Mutations in a minibinder against Retrotransposon Gag-like protein 8

The target was Retrotransposon Gag-like protein 8 from Laurasiatheria, possibly a single domain of it: MDGRVQLIKALLALPIRPQTRRWRNPIPFPETFDGDTDRLPEFIVQTGAYMLVDENLFTNDALKVTFLITRMTGPALQWVIPYIRKQSPLLNDYRGFLAEMKRVFGWVEDEDF

The starting binder was: SPPPTKDEKLNDALMVAMMIARFMAYTELDDEEMRKRMIRYIEEMGLPDKELARRLIRIIREGSDMEEVLEESKRYIEEYVEEVLAQ

Here is the predicted structure of the unmutated complex.
Amino acid sequence: MDGRVQLIKALLALPIRPQTRRWRNPIPFPETFDGDTDRLPEFIVQTGAYMLVDENLFTNDALKVTFLITRMTGPALQWVIPYIRKQSPLLNDYRGFLAEMKRVFGWVEDEDF
Amino acid sequence: SPPPTKDEKLNDALMVAMMIARFMAYTELDDEEMRKRMIRYIEEMGLPDKELARRLIRIIREGSDMEEVLEESKRYIEEYVEEVLAQ
């Protein structure tokens, strides 16, 4: 409960960007992810590249995980909702959240599995 | 049907705050497309607090531009959380 209030306040403290930004991230805005296993590697690369270049916005793991969640739709969004409702520690652990997505949506790059 | 619990209301507020942050990052959609996507996003969330969902959709439809929509949504959620905590 307290963690949710703190996260809500942090999210709402982000500056509203006017439509006429003077600086543009040269990485295209990432496409949404609906849970299609074939698209997961591209999703991870696109979102990671976008966040790397826009480092003034993505200053902690909670903001990074939140950004990933904002790019999820359909079955992927439905999958993540229980993690949000249960206040999973993964919401503050970007690398752990990526590992969980890879496990659930079947990224097979990891030779250990 | 029973009213949403305090816990459900805080979860709903967190989901809405994430939506607001998502749409503050958009830079390339026109206002009507942004509004449609925000409304669809709220509908897909399936918020237990249906009154919250209706009020947000109203803000999104009636705001004069996207800056106003985002600022009004933010202000509404701030007030909503304060009311929930005051119980």

All structures and changes in binding described here were predicted by computation, and none was measured.

Round 1. A17L and Y26R together were predicted to weaken binding relative to the starting design. The binder's Ala17, in helix 1, had fitted against target Ile8, Leu11 and Leu12, while its loop residue Tyr26 had no lasting partner. The mutant could not be placed reliably on the target. Leucine may have crowded a site suited to a methyl group, but the arginine could also have contributed.

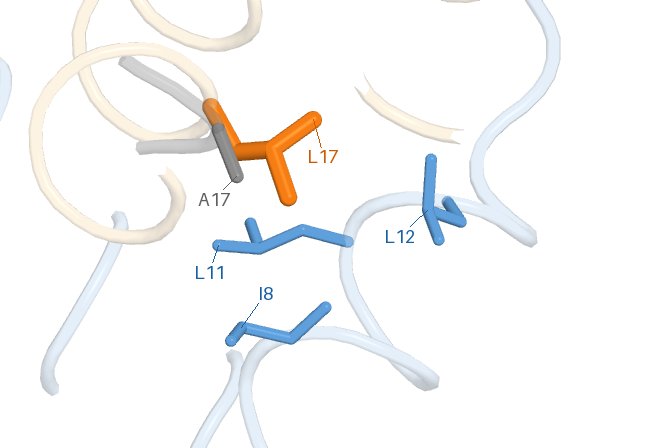
A17L beside target Ile8, Leu11 and Leu12, with the old side chain gray, the new one orange and target residues blue. Only one of the repeated predictions is pictured each time, with dashes for its possible hydrogen bonds; a bond that most other predictions lack is treated as absent in the text.

Round 2. Y41W left predicted binding essentially unchanged. Tyr41, in binder helix 2, had only grazed target Thr70 and Leu77, whereas tryptophan rested against Thr70 and hydrogen-bonded to its backbone. The added contact brought no evident advantage, and the starting design remained the running best.

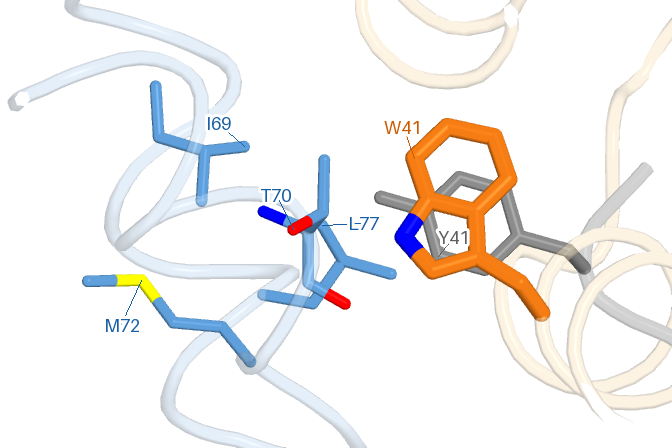
Y41W with target Ile69, Thr70, Met72 and Leu77.

Round 3. The variant carrying I20G and L85F was expected to be a weaker binder. Ile20 in binder helix 1 had lain against target Leu12, and Leu85 in binder helix 4 against target Val5. No dependable complex emerged for the mutant. Glycine removes a hydrophobic side chain and tends to loosen a helix, while phenylalanine adds rigid bulk, so either might have been responsible.

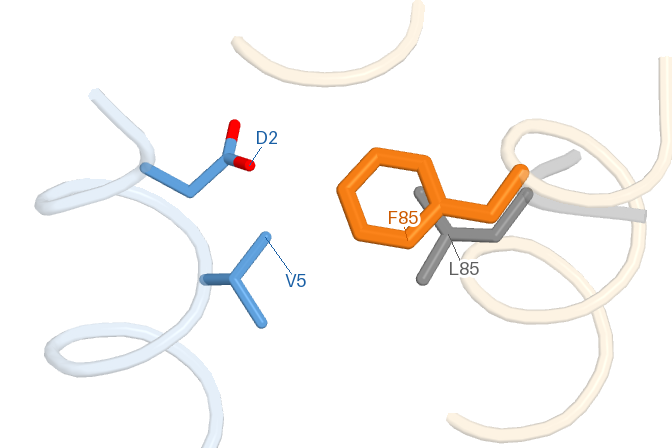
L85F near target Asp2 and Val5.

Round 4. Pairing M24N with L85Y was predicted to weaken binding. The binder's Met24, late in helix 1, had reached Leu14 and Ile16 in a target loop, and its Leu85 had met target Val5. The mutant's placement was too uncertain to reveal new contacts. Asparagine was perhaps too short to engage the loop, or tyrosine too bulky to replace leucine.

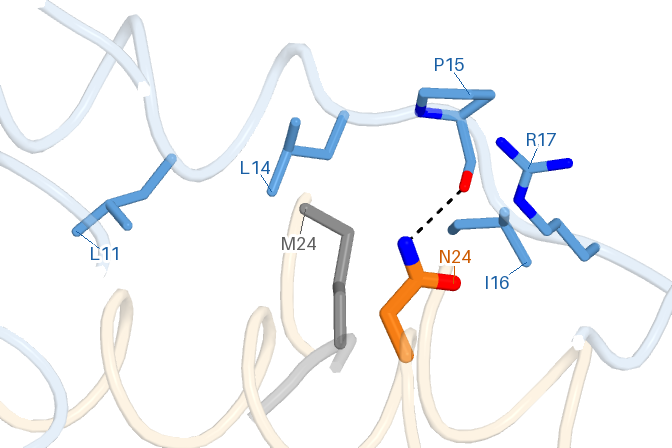
M24N with target Leu11, Leu14, Pro15, Ile16 and Arg17.

Round 5. M24K alone was predicted to strengthen binding, and it gave a new running best. Like methionine, the lysine lay against target Ile16, but it also hydrogen-bonded to the backbone of target Leu12 and Leu14. These residues sit where a helix gives way to a loop, and exposed carbonyl oxygens there probably suited an amine on a long, flexible stem. The binder shifted, bringing its Leu14 against target Thr66 and Thr70, while its Lys74 lost a hydrogen bond to the backbone of target Leu12.

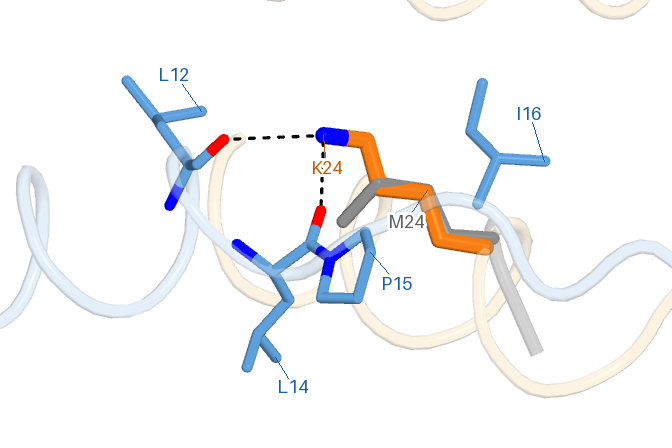
M24K with target Leu12, Leu14, Pro15 and Ile16, the old binder laid onto the new pose.

Round 6. With L29A and E44R, the design was expected to be a weaker binder than the running best. The binder's loop residue Leu29 had leaned on target Arg22, and its helix 2 residue Glu44 on target Phe29. Both replacements scarcely reached those partners, and binder Lys24 lost its contact with target Ile16. These losses plausibly outweighed a new hydrogen bond between binder Tyr26 and target Asp54.

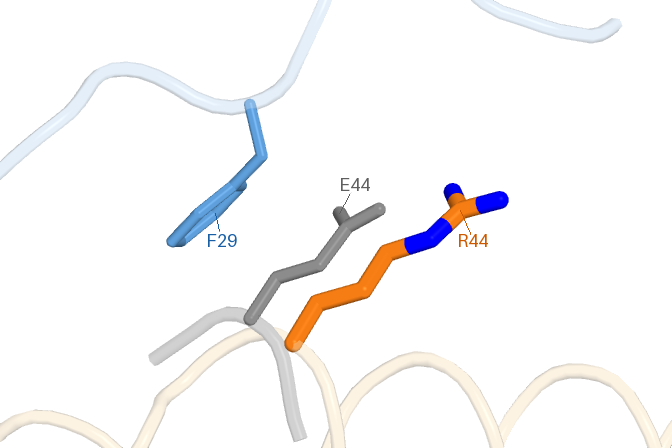
E44R beside target Phe29.

Round 7. R22M and E44Q were predicted to strengthen binding, and both were carried forward. Arg22, in binder helix 1, had formed a salt bridge with target Asp54, hydrogen-bonded to Tyr50 and touched Leu57. In a shifted pose, methionine settled instead against target Thr66, Phe67 and Thr70. Binder residue 44 left target Phe29 and, as glutamine, made hydrogen bonds with target Gly74 and Gln78, while binder Asn11 gained hydrogen bonds to target Arg4 and the Arg85 backbone. The new arrangement apparently more than repaid the lost salt bridge, though neither mutation could be credited separately.

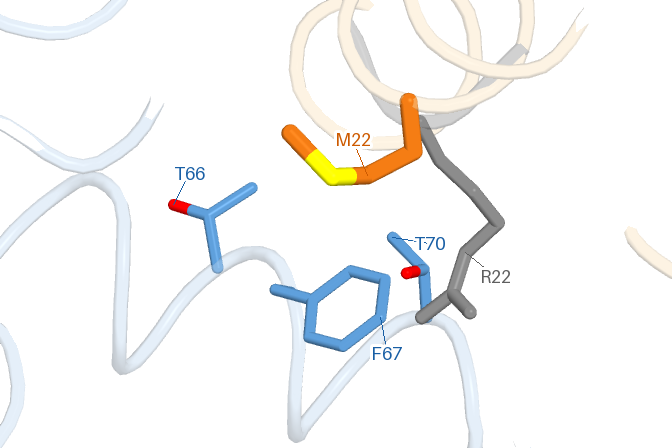
R22M with target Thr66, Phe67 and Thr70, the old binder superimposed on the new pose.

Round 8. M22R combined with Y26H gave what was expected to be a weaker binder. The pose moved, and the restored arginine returned to target Tyr50, Asp54 and Leu57. Where binder Tyr26 had rested on target Phe29, histidine met target Trp23 and Asn56 and hydrogen-bonded to Asp54. The cost may have lain farther along helix 1, where binder Met15 parted from target Ile81 and Ile84, and binder Asn11 lost its bond to target Arg85.

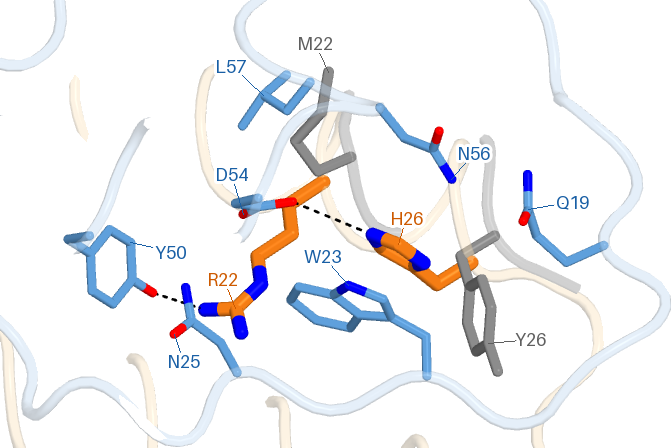
M22R and Y26H with target Trp23, Tyr50, Asp54, Asn56 and Leu57, the old binder laid onto the new pose.

Round 9. M18K and T27P were predicted to weaken binding greatly. Met18, in binder helix 1, had nestled among target Leu11, Thr66 and Ile69, while Thr27 in the following binder loop had brushed target Arg17 and Gln19. The mutant had no trustworthy pose, so its contacts offered no explanation. Lysine brings a charge that needs partners, and proline restricts the backbone and removes its amide hydrogen, but this round could not separate the two effects.

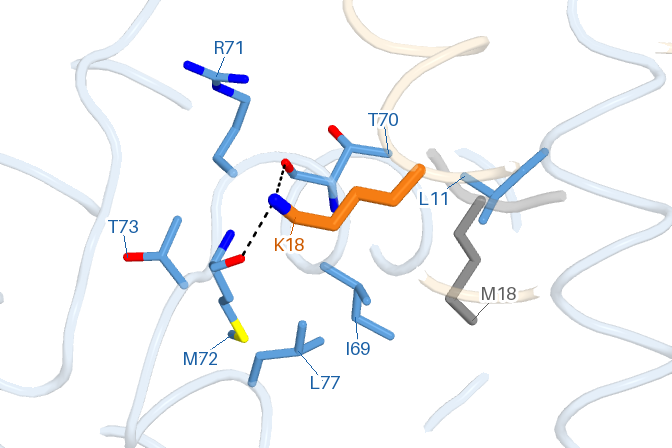
M18K among target Leu11, Ile69, Thr70, Met72 and Leu77.

Round 10. The design with A21G and Y26H was expected to be a much stronger binder, and it became the running best. Ala21 in binder helix 1 had pressed on target Leu11, which glycine only skimmed, and histidine kept the tyrosine's contact with target Phe29. Elsewhere, binder Met22, Glu28 and Gln44 gained contacts with target Leu63, Gln19 and Leu77, respectively. Smaller side chains may have let the surfaces settle together, although these modest changes did not fully explain so large a gain.

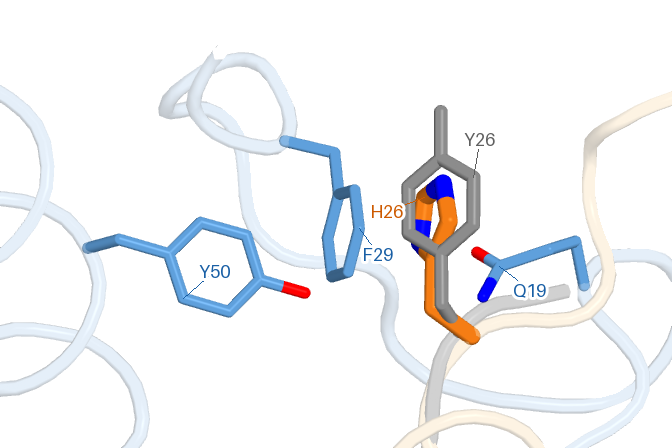
Y26H with target Gln19, Phe29 and Tyr50.

Round 11. Introducing M15E and K24R was predicted to weaken binding. Met15, in binder helix 1, had covered target Ile81 and Ile84, whereas glutamate lay against target Leu77. Arginine at binder position 24 preserved much of the lysine's role, bonding to the target backbone and touching Ile16. A carboxylate on a hydrophobic surface was therefore the likelier liability, though it was not tested alone.

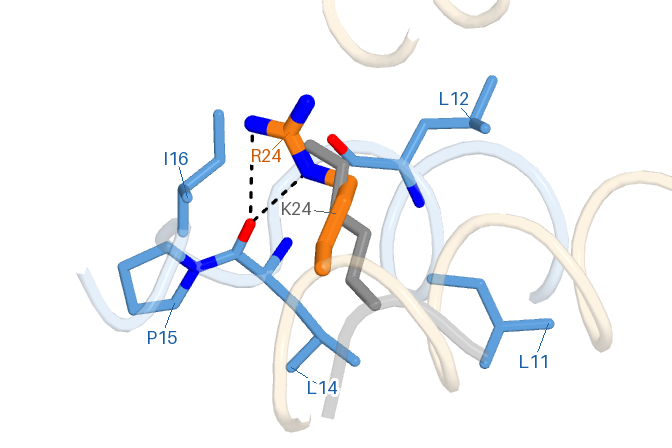
K24R beside target Leu11, Leu12, Leu14, Pro15 and Ile16.

Round 12. L10F and R37L yielded a design expected to be a weaker binder. In binder helix 1, Leu10 had touched target Met1 and Arg4, and phenylalanine touched Arg4 and Val5. In binder helix 2, replacing Arg37 removed a positive charge near target Arg71, but left a leucine with no regular partner. Binder Glu28 also lost contact with target Gln19. Relief of repulsion should ordinarily help, and the contacts gave no clear reason for the result.

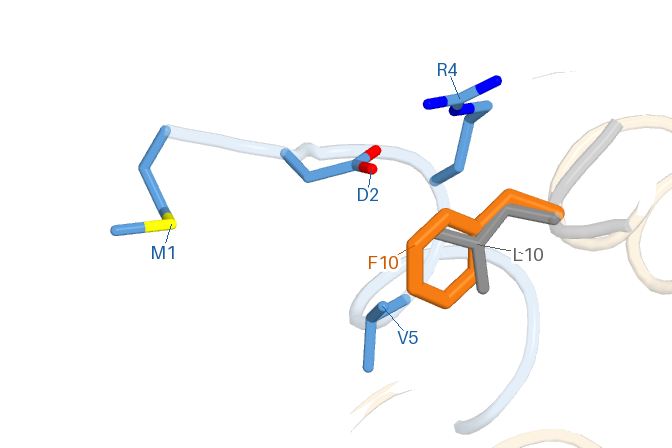
L10F with target Met1, Asp2, Arg4 and Val5.

Round 13. On its own, M22R was predicted to weaken binding sharply. The binder's Met22 had occupied a largely hydrophobic patch formed by target Phe58, Leu63, Thr66, Phe67 and Thr70. Arginine lay instead against target Phe29, with its charge close to target Arg71. This single mutation isolated the preference for methionine over arginine, which probably reflected both better packing and the avoidance of like charges.

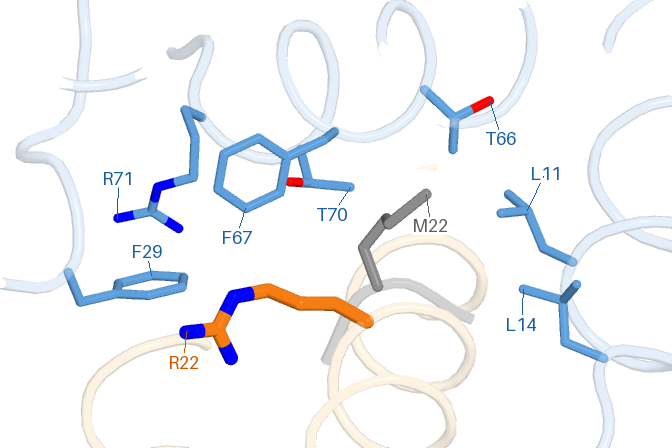
M22R among target Phe29, Thr66, Phe67, Thr70 and Arg71.

Round 14. A17V with L85Q was expected to make a far weaker binder. The binder's Ala17 had still faced target Ile8, Leu11 and Leu12, and its Leu85 target Val5, but no convincing pose was found for the mutant. As in round 1, a larger residue at position 17 may not have fitted. Glutamine, however, also put a polar group at a hydrophobic contact, so the cause remained open.

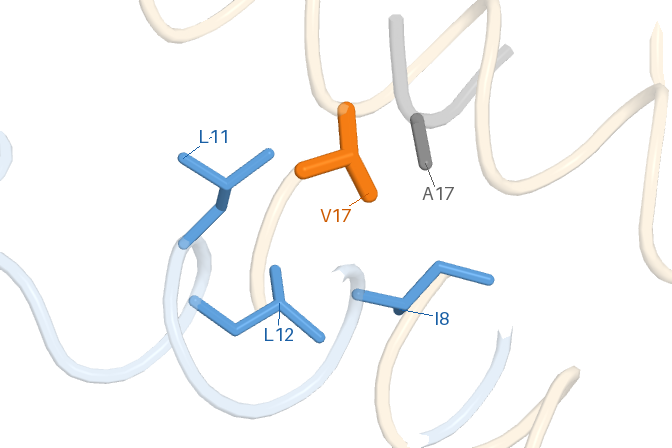
A17V facing target Ile8, Leu11 and Leu12.

Round 15. The single mutation N11M was predicted to weaken binding substantially. Asn11, in binder helix 1, had linked two parts of the target by hydrogen bonds to Arg4 and the backbone of Arg85. Methionine touched both residues and target Ile84 but made neither bond, and binder Asp7 lost its backbone hydrogen bond to target Arg4. Nonpolar contact seemed a poor substitute for this polar network.

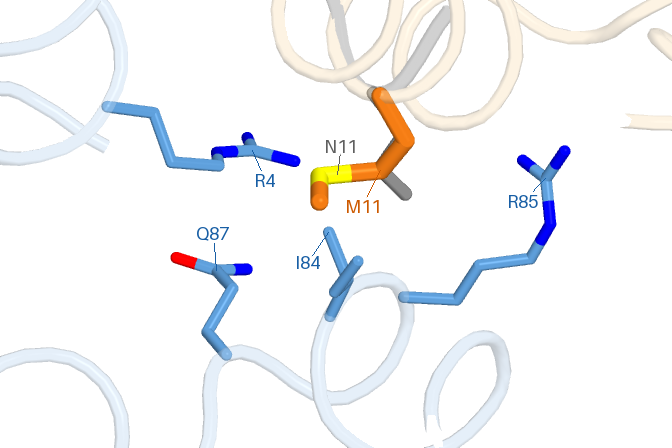
N11M with target Arg4, Ile84, Arg85 and Gln87.

Round 16. M18K and A25V were predicted to strengthen binding, and both entered the running best. The pose shifted, and binder residue 18 left target Leu11, Thr66 and Ile69. As lysine, it lay along target Thr70 and Leu77 and hydrogen-bonded to the backbone of Thr70 and Met72, at the end of another target helix. Binder Ala25, at the end of helix 1, had touched only target Leu57, whereas valine also reached target Leu14, Phe29 and Phe67. Either mutation could have driven the gain. The outcome of round 9 thus probably reflected the proline or the different surrounding residues, rather than a general intolerance of lysine.

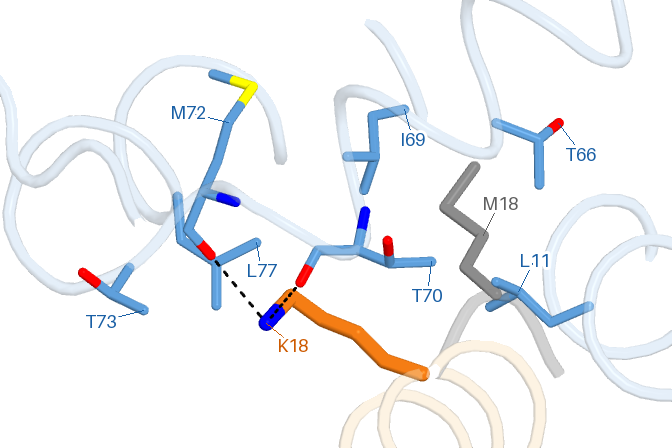
M18K with target Leu11, Thr66, Ile69, Thr70, Met72 and Leu77.

Round 17. After M22R and H26Y, the design was expected to be a weaker binder, and neither mutation was kept. Binder Met22 had by now rested on target Phe29 and Arg71. Arginine retained the first contact but brought a like charge near the second. Tyrosine at binder position 26 kept the histidine's contacts with target Gln19 and Phe29, but traded a hydrogen bond with target Tyr50 for one with target Arg24. Binder Glu28 lost its salt bridge to that arginine, and binder Val25 drew away from target Phe29 and Leu57. Both repulsion and disturbed packing may have mattered.

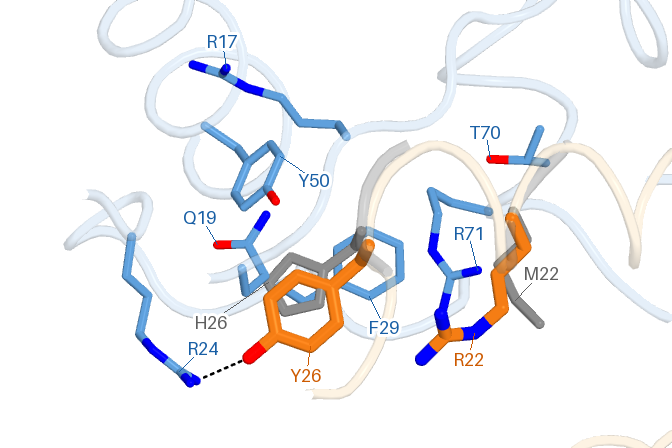
H26Y and M22R with target Gln19, Arg24, Phe29, Tyr50 and Arg71.

The best design overall came from round 16. It carried M18K, A21G, R22M, M24K, A25V, Y26H and E44Q, had a confidently modelled interface, and was expected to be a far stronger binder than the starting design.

Its sequence was: SPPPTKDEKLNDALMVAKMIGMFKVHTELDDEEMRKRMIRYIEQMGLPDKELARRLIRIIREGSDMEEVLEESKRYIEEYVEEVLAQ

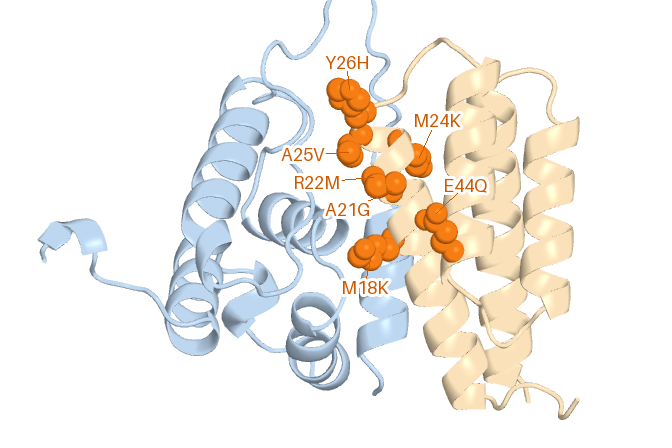
The whole final complex, with the target pale blue, the binder pale orange and the side chains that differ from the start as orange spheres.

The predictions favored an interface carried by binder helix 1 and the loop after it, with support from helix 4. Binder Leu14, Ala17, Ile20, Ile77, Val81 and Leu85 covered the hydrophobic face of the target helix running from Val5 to Leu12. Nonpolar side chains also served at binder positions 15, 22 and 25, the first against target Leu77 and the others around target Phe29. Glycine at binder position 21 and histidine at 26 were favored as a pair, and glutamine at 44 arrived together with Met22.

The favored polar residues had specific partners. Binder Lys18 and Lys24 each reached the backbone at the end of a target helix, binder Asp7 paired with target Arg4 and Arg85, and binder Glu28 with target Arg24. Binder His26 hydrogen-bonded to target Tyr50, and the backbone of binder Thr27 to that of target Arg17 and Gln19.

The clearest things to avoid in the binder, according to single-mutation predictions, were arginine at position 22 and methionine in place of Asn11. Paired mutations argued more tentatively against larger residues at 17, glutamate at 15, glycine at 20, asparagine at 24, proline at 27, and aromatic or polar residues at 85.